Interviewer: How does a small protein get a grip on a site made of strand edges and loops, where exposed backbone and charged groups lie among scattered hydrophobic side chains?

Designer: It has to replace the water around those polar groups with suitable partners while covering the nonpolar surface. Here the target is a cupin type-2 domain-containing protein from Pseudomonadota, and the binder is a 75-residue minibinder. Every structure and outcome we discuss is computed, with no experimental check.

Interviewer: The target sequence is: MALKVHNLLDSINVTPGSVPKINLLMTDDLASDVYYFEANSVLDWHRHPNGDQVFYFMQGEGTFYLQEEGGAEESVAVKAGSVVLAPKGTWHKVVAGNATMVAAQATKAGAGMEQRG

The starting binder is: QLREYPQDAIILRSDKTGKDFSFGISYFPKDNEAIIFAFDSDGKLLKRLDVQLKDRKNAWDEAERIVRAEFEKLQ

In silico complex, binder last:
């Protein structure tokens, strides 16, 4: 495997009307991805059935929501430097504030995804 | 080149052994490729399949067929 580097903040590319998951790296163990949020955009409720995911907020601000199945909804404000865990099987939603937000993540490779609803 | 990728998950239980197998599907529309991970009930990686899919219109159906074929081998 060759040494690689990705500079997430050098070319921020929002997609109008959506927040696509952009893969940066994939091994047998780990996937690393980035989301580029336009202001006020939403990565709606979803979960990863096969593994944990951690978010690293790199730029901007927003709100991270978490809910265990059958449990109460929790939320926390996030900003550049925030780190938040989405445990395996838990629901989460991410909402950008009034400016561009960049969130990187690391997830168990093959964690999959299930949209809520 | 960096690529967007929608994902899915499928859990299948063996009628023969009662064991669960979990599958993660990552689909890369740009290249019509999938990466499929198969796990045992403890979350141990059993297999990774990197697949060039044939037909964009049926990509998810093809990926699911591959998952089910792999499940038959594993159970």
């Amino acid at each position: 495997m060759a040494l690689k580097v990705h500079n997430l903040l050098d070319s921020i590319n929002v997609t109008p009307g959506s927040v696509p998951k952009i893969n940066l790296l994939m091994t047998d163990d780990l996937a690393s991805d980035v989301y580029y949020f336009e202001a006020n955009s939403v990565l709606d409720w979803h979960r990863h059935p096969n593994g944990d995911q951690v978010f690293y907020f790199m730029q901007g601000e927003g709100t991270f929501y978490l809910q265990e199945e059958g449990g109460a909804e929790e939320s926390v404000a996030v900003k550049a430097g925030s780190v938040v865990l989405a445990p395996k099987g838990t629901w989460h939603k991410v909402v950008a504030g009034n400016a561009t937000m960049v969130a990187a993540q690391a997830t168990k490779a093959g964690a999959g995804m299930e949209q809520r609803g | 080149q960096l690529r967007e990728y929608p994902q899915d998950a499928i859990i299948l239980r063996s009628d023969k052994t009662g064991k669960d197998f979990s599958f993660g599907i990552s689909y890369f529309p740009k290249d019509n490729e999938a990466i499929i991970f198969a796990f045992d009930s403890d979350g141990k990686l059993l297999k990774r399949l990197d697949v060039q899919l044939k037909d964009r219109k049926n990509a998810w159906d093809e990926a699911e067929r591959i998952v089910r074929a792999e499940f038959e081998k594993l159970q």

Each design is compared with the baseline, the best one so far. What does p.Ala9Asp do?

Designer: It brings a large predicted loss. The binder's Ala9, on its first strand, rests against target Pro49, and with aspartate the complex has no reliable pose. A carboxylate is probably costly to strip of water beside that nonpolar ring.

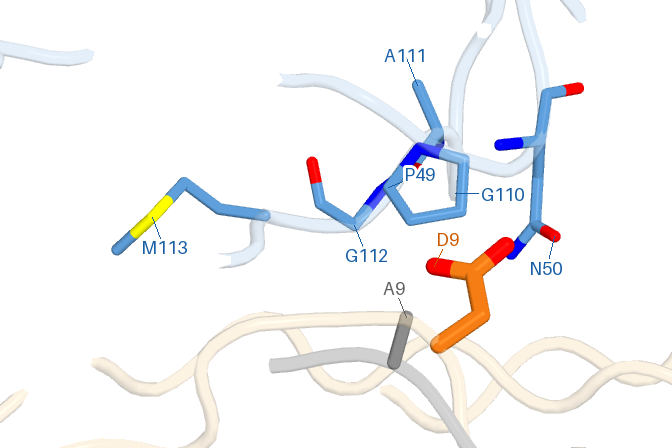
The p.Ala9Asp edit is overlaid on the baseline pose near target Pro49 and Met113, with the old side chain gray, the new one orange and target residues blue. Here and below, any dashes link polar atoms that lie close in one sampled model; only those that persist from model to model count as bonds in the text.

Interviewer: And p.Ser26Gly with p.Phe37Thr?

Designer: Computed binding goes down sharply, leaving no dependable pose. Binder Ser26 only grazes the target, but Phe37, on the third strand, covers target Met26, Asp28, Ala109 and Gly110. Threonine likely cannot span that patch, though glycine could also loosen the second strand.

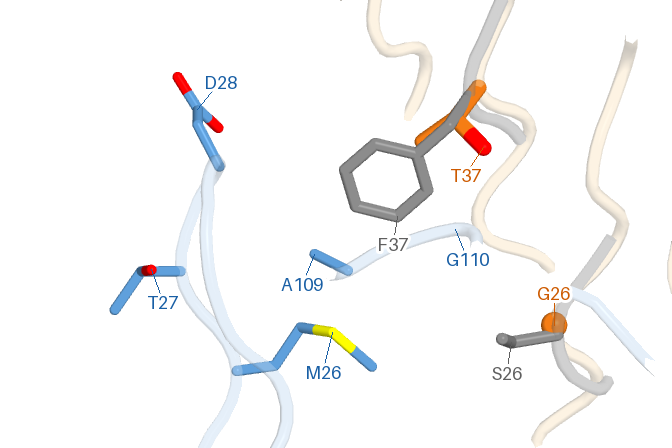
The p.Phe37Thr and p.Ser26Gly edits are overlaid on the baseline pose near target Met26, Asp28 and Gly110.

Interviewer: What about p.Arg3Asn?

Designer: Predicted affinity is much lower, and the binder's placement becomes uncertain. Arg3, in the binder's opening loop, hydrogen bonds to target Asn23 backbone to backbone. Asparagine could do that too, so the contacts leave this unexplained.

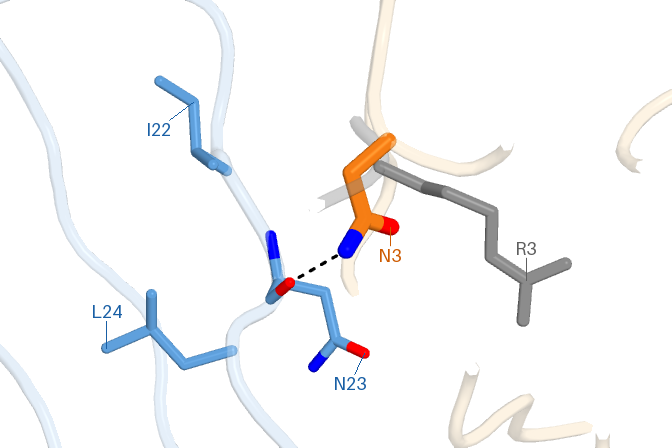
The p.Arg3Asn edit is shown beside target Ile22, Asn23 and Leu24.

Interviewer: How do p.Leu2Thr and p.Phe39Tyr fare together?

Designer: They make a far poorer predicted binder. Leu2 lies against target His6, Ile22 and Leu24, whereas threonine reaches only Leu24. Tyr39 keeps the phenylalanine's packing on target Asn50, Lys108 and Gly110 and hydrogen bonds to the Ala109 backbone, while binder Phe23 loses its backbone bond to Asn50. Reduced hydrophobic cover at position 2 is a plausible cause, but the edits aren't separated.

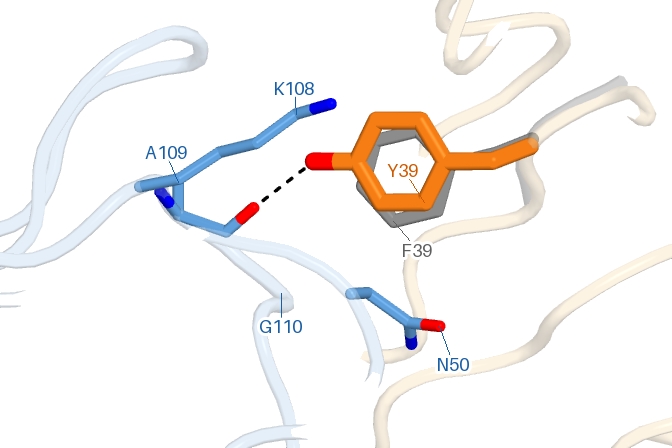
The p.Phe39Tyr edit is shown among target Asn50, Lys108, Ala109 and Gly110.

Interviewer: What happens with p.Phe39Ile?

Designer: Computed binding is about level, so Phe39 stays. Isoleucine keeps target Asn50 and Gly110 but gives up Lys108. Elsewhere, binder Tyr5 and Ser22 gain hydrogen bonds to target Asn23 and Asn50, while the Gln7 contact with target Gly112 and the Phe23 bond disappear. This strand position apparently needs no aromatic ring.

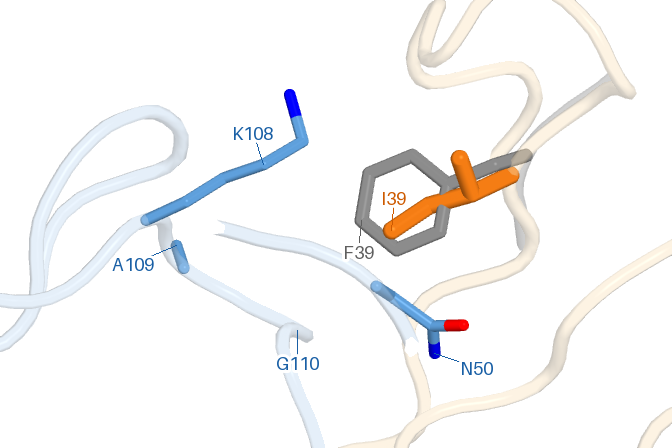
The p.Phe39Ile edit is shown near target Asn50, Lys108 and Gly110.

Interviewer: And p.Leu45Lys with p.Arg48Glu?

Designer: The predicted loss is large, with no trustworthy pose. Binder Leu45, in a loop, leans on target Asp28, and Arg48, on the fourth strand, forms a salt bridge with it. Glutamate would put like charges together, which makes it the likelier culprit.

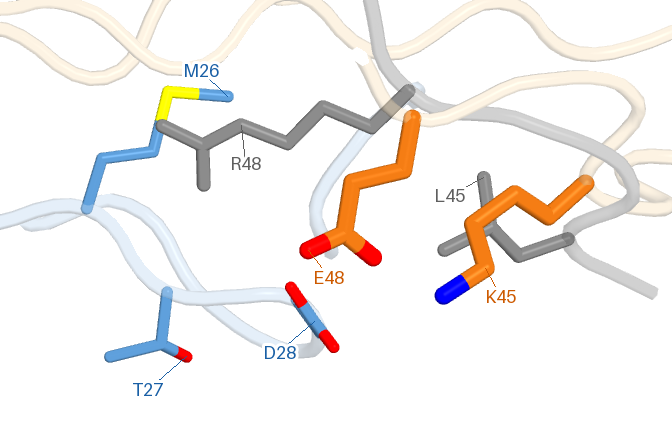
The p.Arg48Glu and p.Leu45Lys edits are shown near target Met26, Thr27 and Asp28.

Interviewer: How about p.Asp8Asn with p.Phe37Met?

Designer: That design is predicted to bind far more weakly and finds no settled pose. Binder Asp8 merely brushes target Gly112 and Met113, so I suspect position 37. Methionine is hydrophobic, but lacks the flat, rigid face that phenylalanine lays across the target.

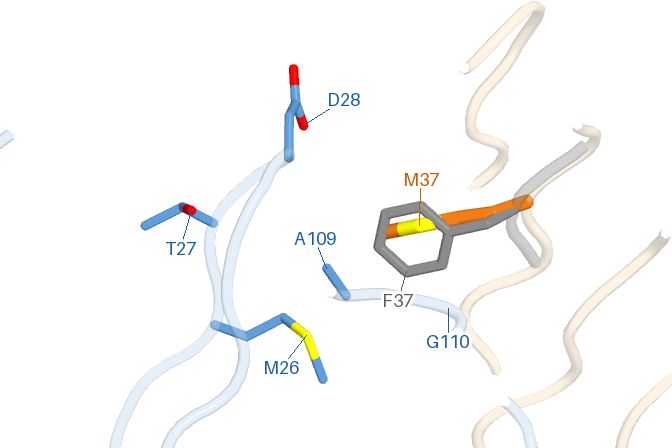
The p.Phe37Met edit is overlaid on the baseline pose near target Met26, Asp28, Ala109 and Gly110.

Interviewer: What comes of p.Arg3Asn with p.Arg48Lys?

Designer: Computed binding drops steeply, without a convincing pose. The bond to target Asn23 and the salt bridge to Asp28 can no longer be assessed. Since p.Arg3Asn alone gives a large loss, this says little about lysine at 48.

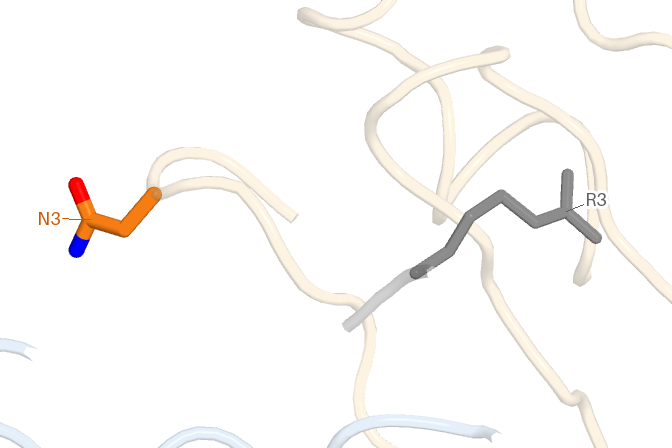
The p.Arg3Asn edit is overlaid on the baseline pose, with no target residue close enough to draw.

Interviewer: And p.Leu45Lys by itself?

Designer: It is a predicted gain and becomes the baseline. Where leucine simply packs on target Asp28, lysine hydrogen bonds to that residue's backbone and forms a salt bridge with Asp29. The shifts elsewhere match those of the neutral p.Phe39Ile, so pairing a positive charge with this acidic loop probably explains the gain. That also points to Glu48 as the trouble in the earlier pair.

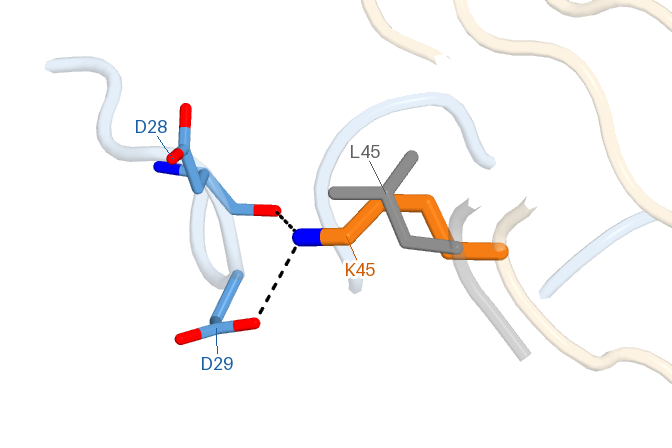
The p.Leu45Lys edit is shown beside target Asp28 and Asp29.

Interviewer: What do p.Asp8Arg and p.Ala69Glu do?

Designer: Predicted affinity is essentially unchanged, and neither is kept. Arginine skims target Gly112 and Met113 just as aspartate does, and position 69, in the binder's helix, makes no lasting target contact either way. Binder Gln7 regains its packing on Gly112, to no evident effect.

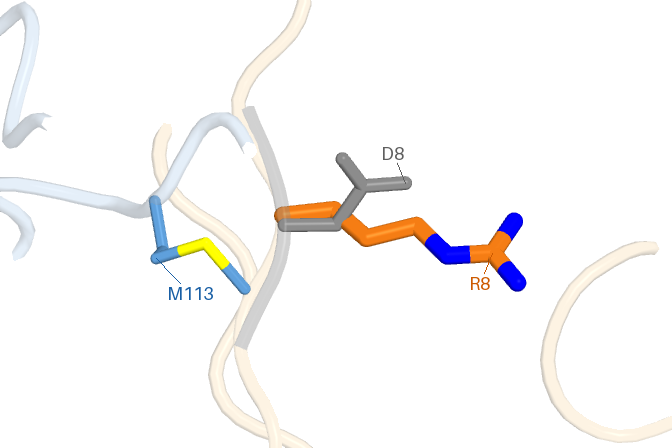
The p.Asp8Arg edit is shown near target Met113.

Interviewer: And p.Arg48Leu?

Designer: It is a much poorer predicted binder. In this baseline, Arg48 bonds to the target's Thr27 backbone as well as bridging to Asp28. Leucine only packs on Asp28, and binder Leu2 and Tyr5 also lose their contact with target His6 and bond to Asn23, respectively. The acidic loop seems to need a charged hydrogen bond donor here.

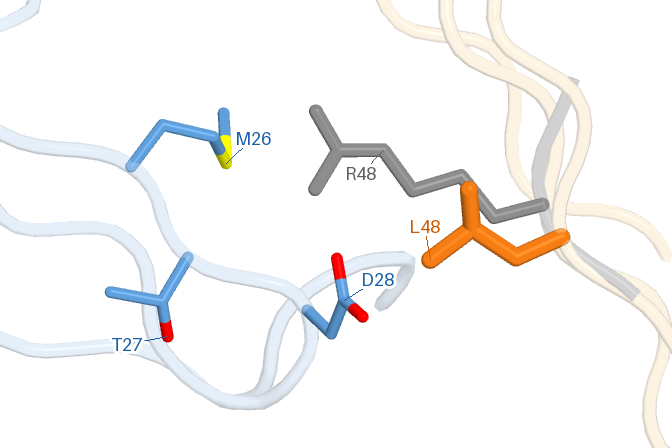
The p.Arg48Leu edit is shown beside target Met26, Thr27 and Asp28.

Interviewer: What does p.Ala9Glu give?

Designer: A large predicted loss, with no credible pose. Ala9 now both touches target Pro49 and pairs its backbone with Met113. As with aspartate, a bigger, charged side chain probably cannot fit such a close approach.

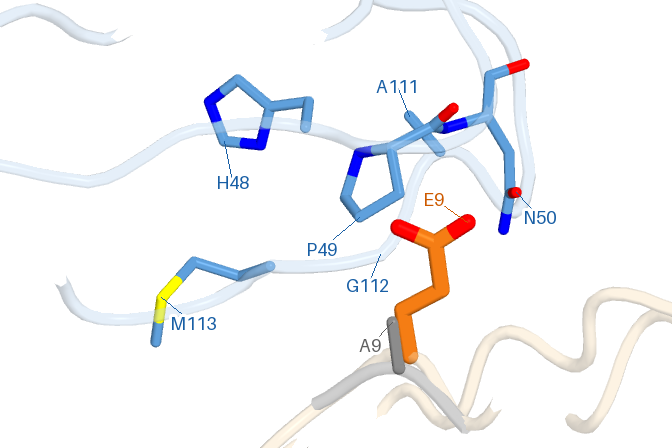
The p.Ala9Glu edit is overlaid on the baseline pose near target Pro49, Gly112 and Met113.

Interviewer: How about p.Tyr5Ser with p.Ser26Ala?

Designer: Computed binding goes up, and both edits enter the baseline. Binder Tyr5 packs on target Lys21, Asn23, Met26 and Asp33, hydrogen bonding to Asn23 and Asp33. Serine keeps only the backbone pairing with Lys21, and binder Gln7 loses its bond to that lysine. Ala26, like the serine it replaces, hardly meets target Met26. The thinner contacts don't explain the gain, and neither edit can take sole credit.

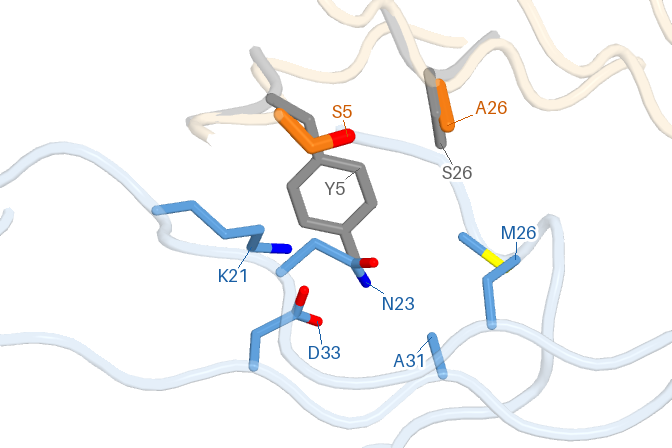
The p.Tyr5Ser and p.Ser26Ala edits are shown near target Lys21, Asn23, Met26 and Asp33.

Interviewer: And p.Gln7Met with p.Phe23Ser?

Designer: Predicted affinity is lower. Methionine extends Gln7's packing from target Gly112 to Lys21 and Met113. Ser23 makes a backbone hydrogen bond to target Asn50, which Phe23 now scarcely reaches, and binder Ser5 adds one to Lys21. Those additions don't account for a loss; perhaps the phenylalanine supports the binder's own fold.

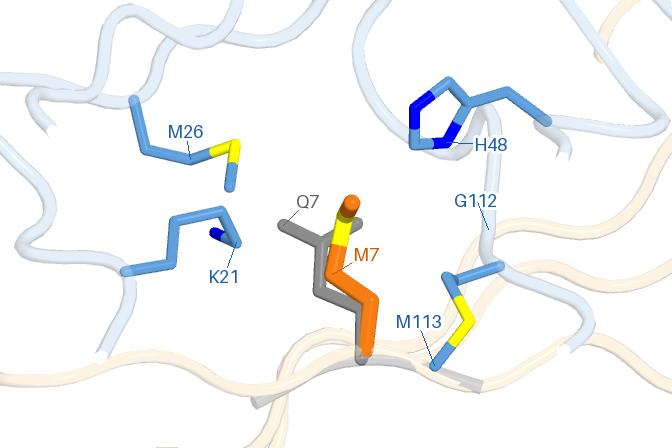
The p.Gln7Met edit is shown near target Lys21, Gly112 and Met113.

Interviewer: What about p.Leu2Pro with p.Asp8Arg?

Designer: This design is predicted to bind more tightly, so both carry forward. Proline packs on target His6 and Leu24, as leucine does in the baseline, and Arg8 stays at the fringe of Gly112 and Met113. Proline might stiffen the binder's tip while keeping it nonpolar. Arg8's earlier neutral showing fits that idea, although it had another partner edit then.

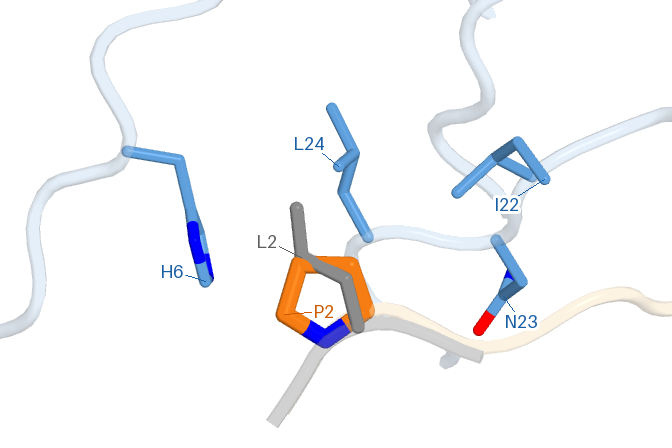
The p.Leu2Pro edit is shown beside target His6, Ile22 and Leu24.

Interviewer: And p.Phe37Trp?

Designer: Computed binding holds roughly steady, and Phe37 remains. Tryptophan still covers target Met26, Ala109 and Gly110, and trades packing on Asp28 for a hydrogen bond to its backbone. A broad aromatic face seems to be what counts.

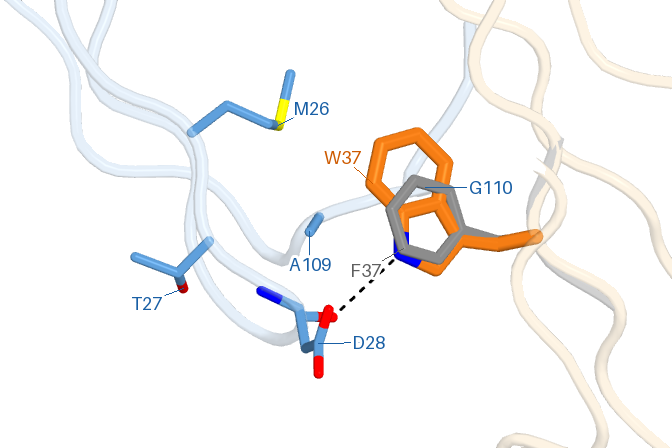
The p.Phe37Trp edit is shown among target Met26, Asp28, Ala109 and Gly110.

Interviewer: What happens with p.Pro2Leu and p.Ser5Tyr?

Designer: Predicted affinity is far lower. Leucine keeps target Leu24 but touches Ile22 in place of His6, while tyrosine recovers its broad packing and its bond to Asp33. Despite that extra contact, the result suggests that Pro2, Ser5 or both contribute to the earlier gains.

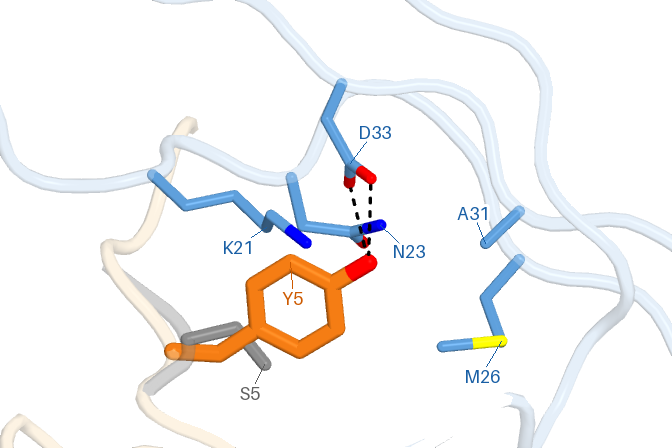
The p.Ser5Tyr edit is shown near target Lys21, Asn23, Met26 and Asp33.

Interviewer: How do p.Phe23Leu and p.Phe37Ala fare?

Designer: Computed binding falls a long way. Leu23 stays marginal to target Asn50, but Ala37 abandons the phenylalanine's patch except for a faint touch on Gly110. Binder Gly43 also loses its backbone bond to target Lys108, and Lys45 its salt bridge to Asp29. The ring may help seat that neighboring loop.

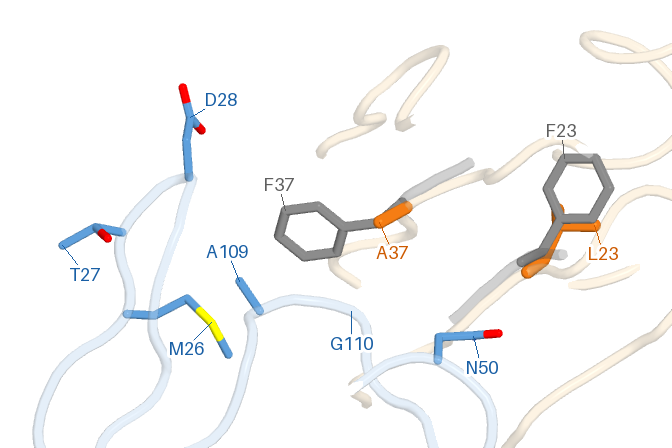
The p.Phe37Ala and p.Phe23Leu edits are shown near target Met26, Asp28, Asn50 and Gly110.

Interviewer: And p.Ala9Ile with p.Phe23Leu?

Designer: Together they give a predicted loss. Isoleucine retains alanine's packing on target Pro49 and Gly112 but loses the backbone pairing with Met113, and Leu23 drifts off Asn50. Extra bulk at 9 may hold the backbones apart, though position 23 could share the blame.

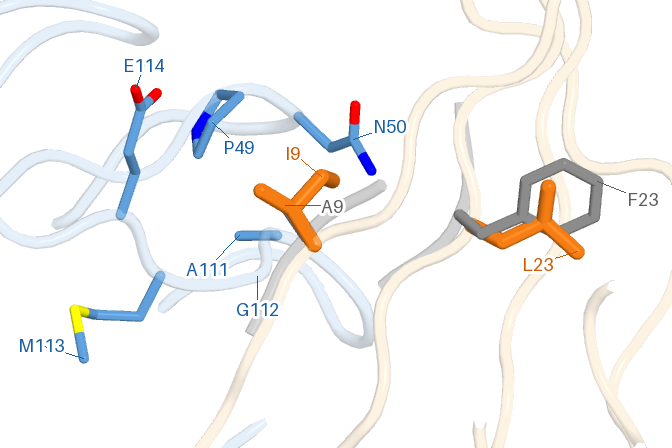
The p.Ala9Ile and p.Phe23Leu edits are shown near target Pro49, Asn50, Gly112 and Met113.

Interviewer: Which design comes out best overall?

Designer: The one carrying p.Leu2Pro, p.Tyr5Ser, p.Asp8Arg, p.Ser26Ala and p.Leu45Lys. Its predicted affinity is far higher than the starting binder's, and its interface is modelled with confidence.

Its sequence is: QPRESPQRAIILRSDKTGKDFSFGIAYFPKDNEAIIFAFDSDGKKLKRLDVQLKDRKNAWDEAERIVRAEFEKLQ

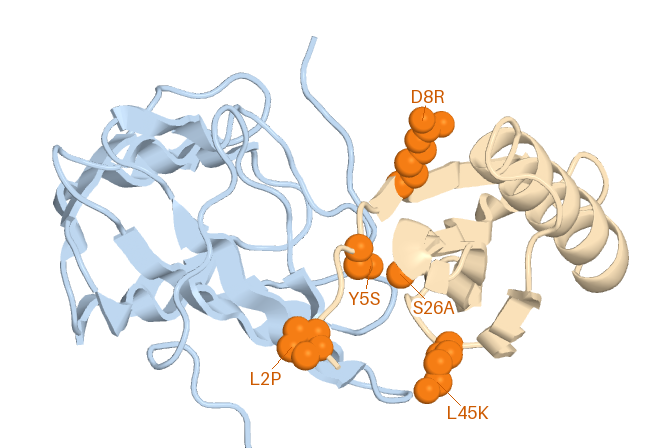
The whole final complex shows the target in pale blue, the binder in pale orange and the side chains that differ from the start as orange spheres.

Interviewer: So what does this target want from a binder?

Designer: The predictions favor positive side chains facing the target's acidic loop, with binder Lys45 at Asp29 and Arg48 at Asp28. They favor an aromatic ring at binder position 37, over target Met26, Ala109 and Gly110, and accept phenylalanine or isoleucine at 39. Position 9 does best as alanine, small enough to sit on target Pro49 and pair backbones with Met113.

The binder's opening loop lies backbone to backbone with target Lys21 and Asn23. There the predictions prefer keeping Arg3, with Pro2 and Ser5, although those last two are never tested singly. They argue against acids at 9, losing the positive charge at 48 or the ring at 37, and, less certainly, replacing Phe23. Extra contacts alone are no guarantee of tighter predicted binding.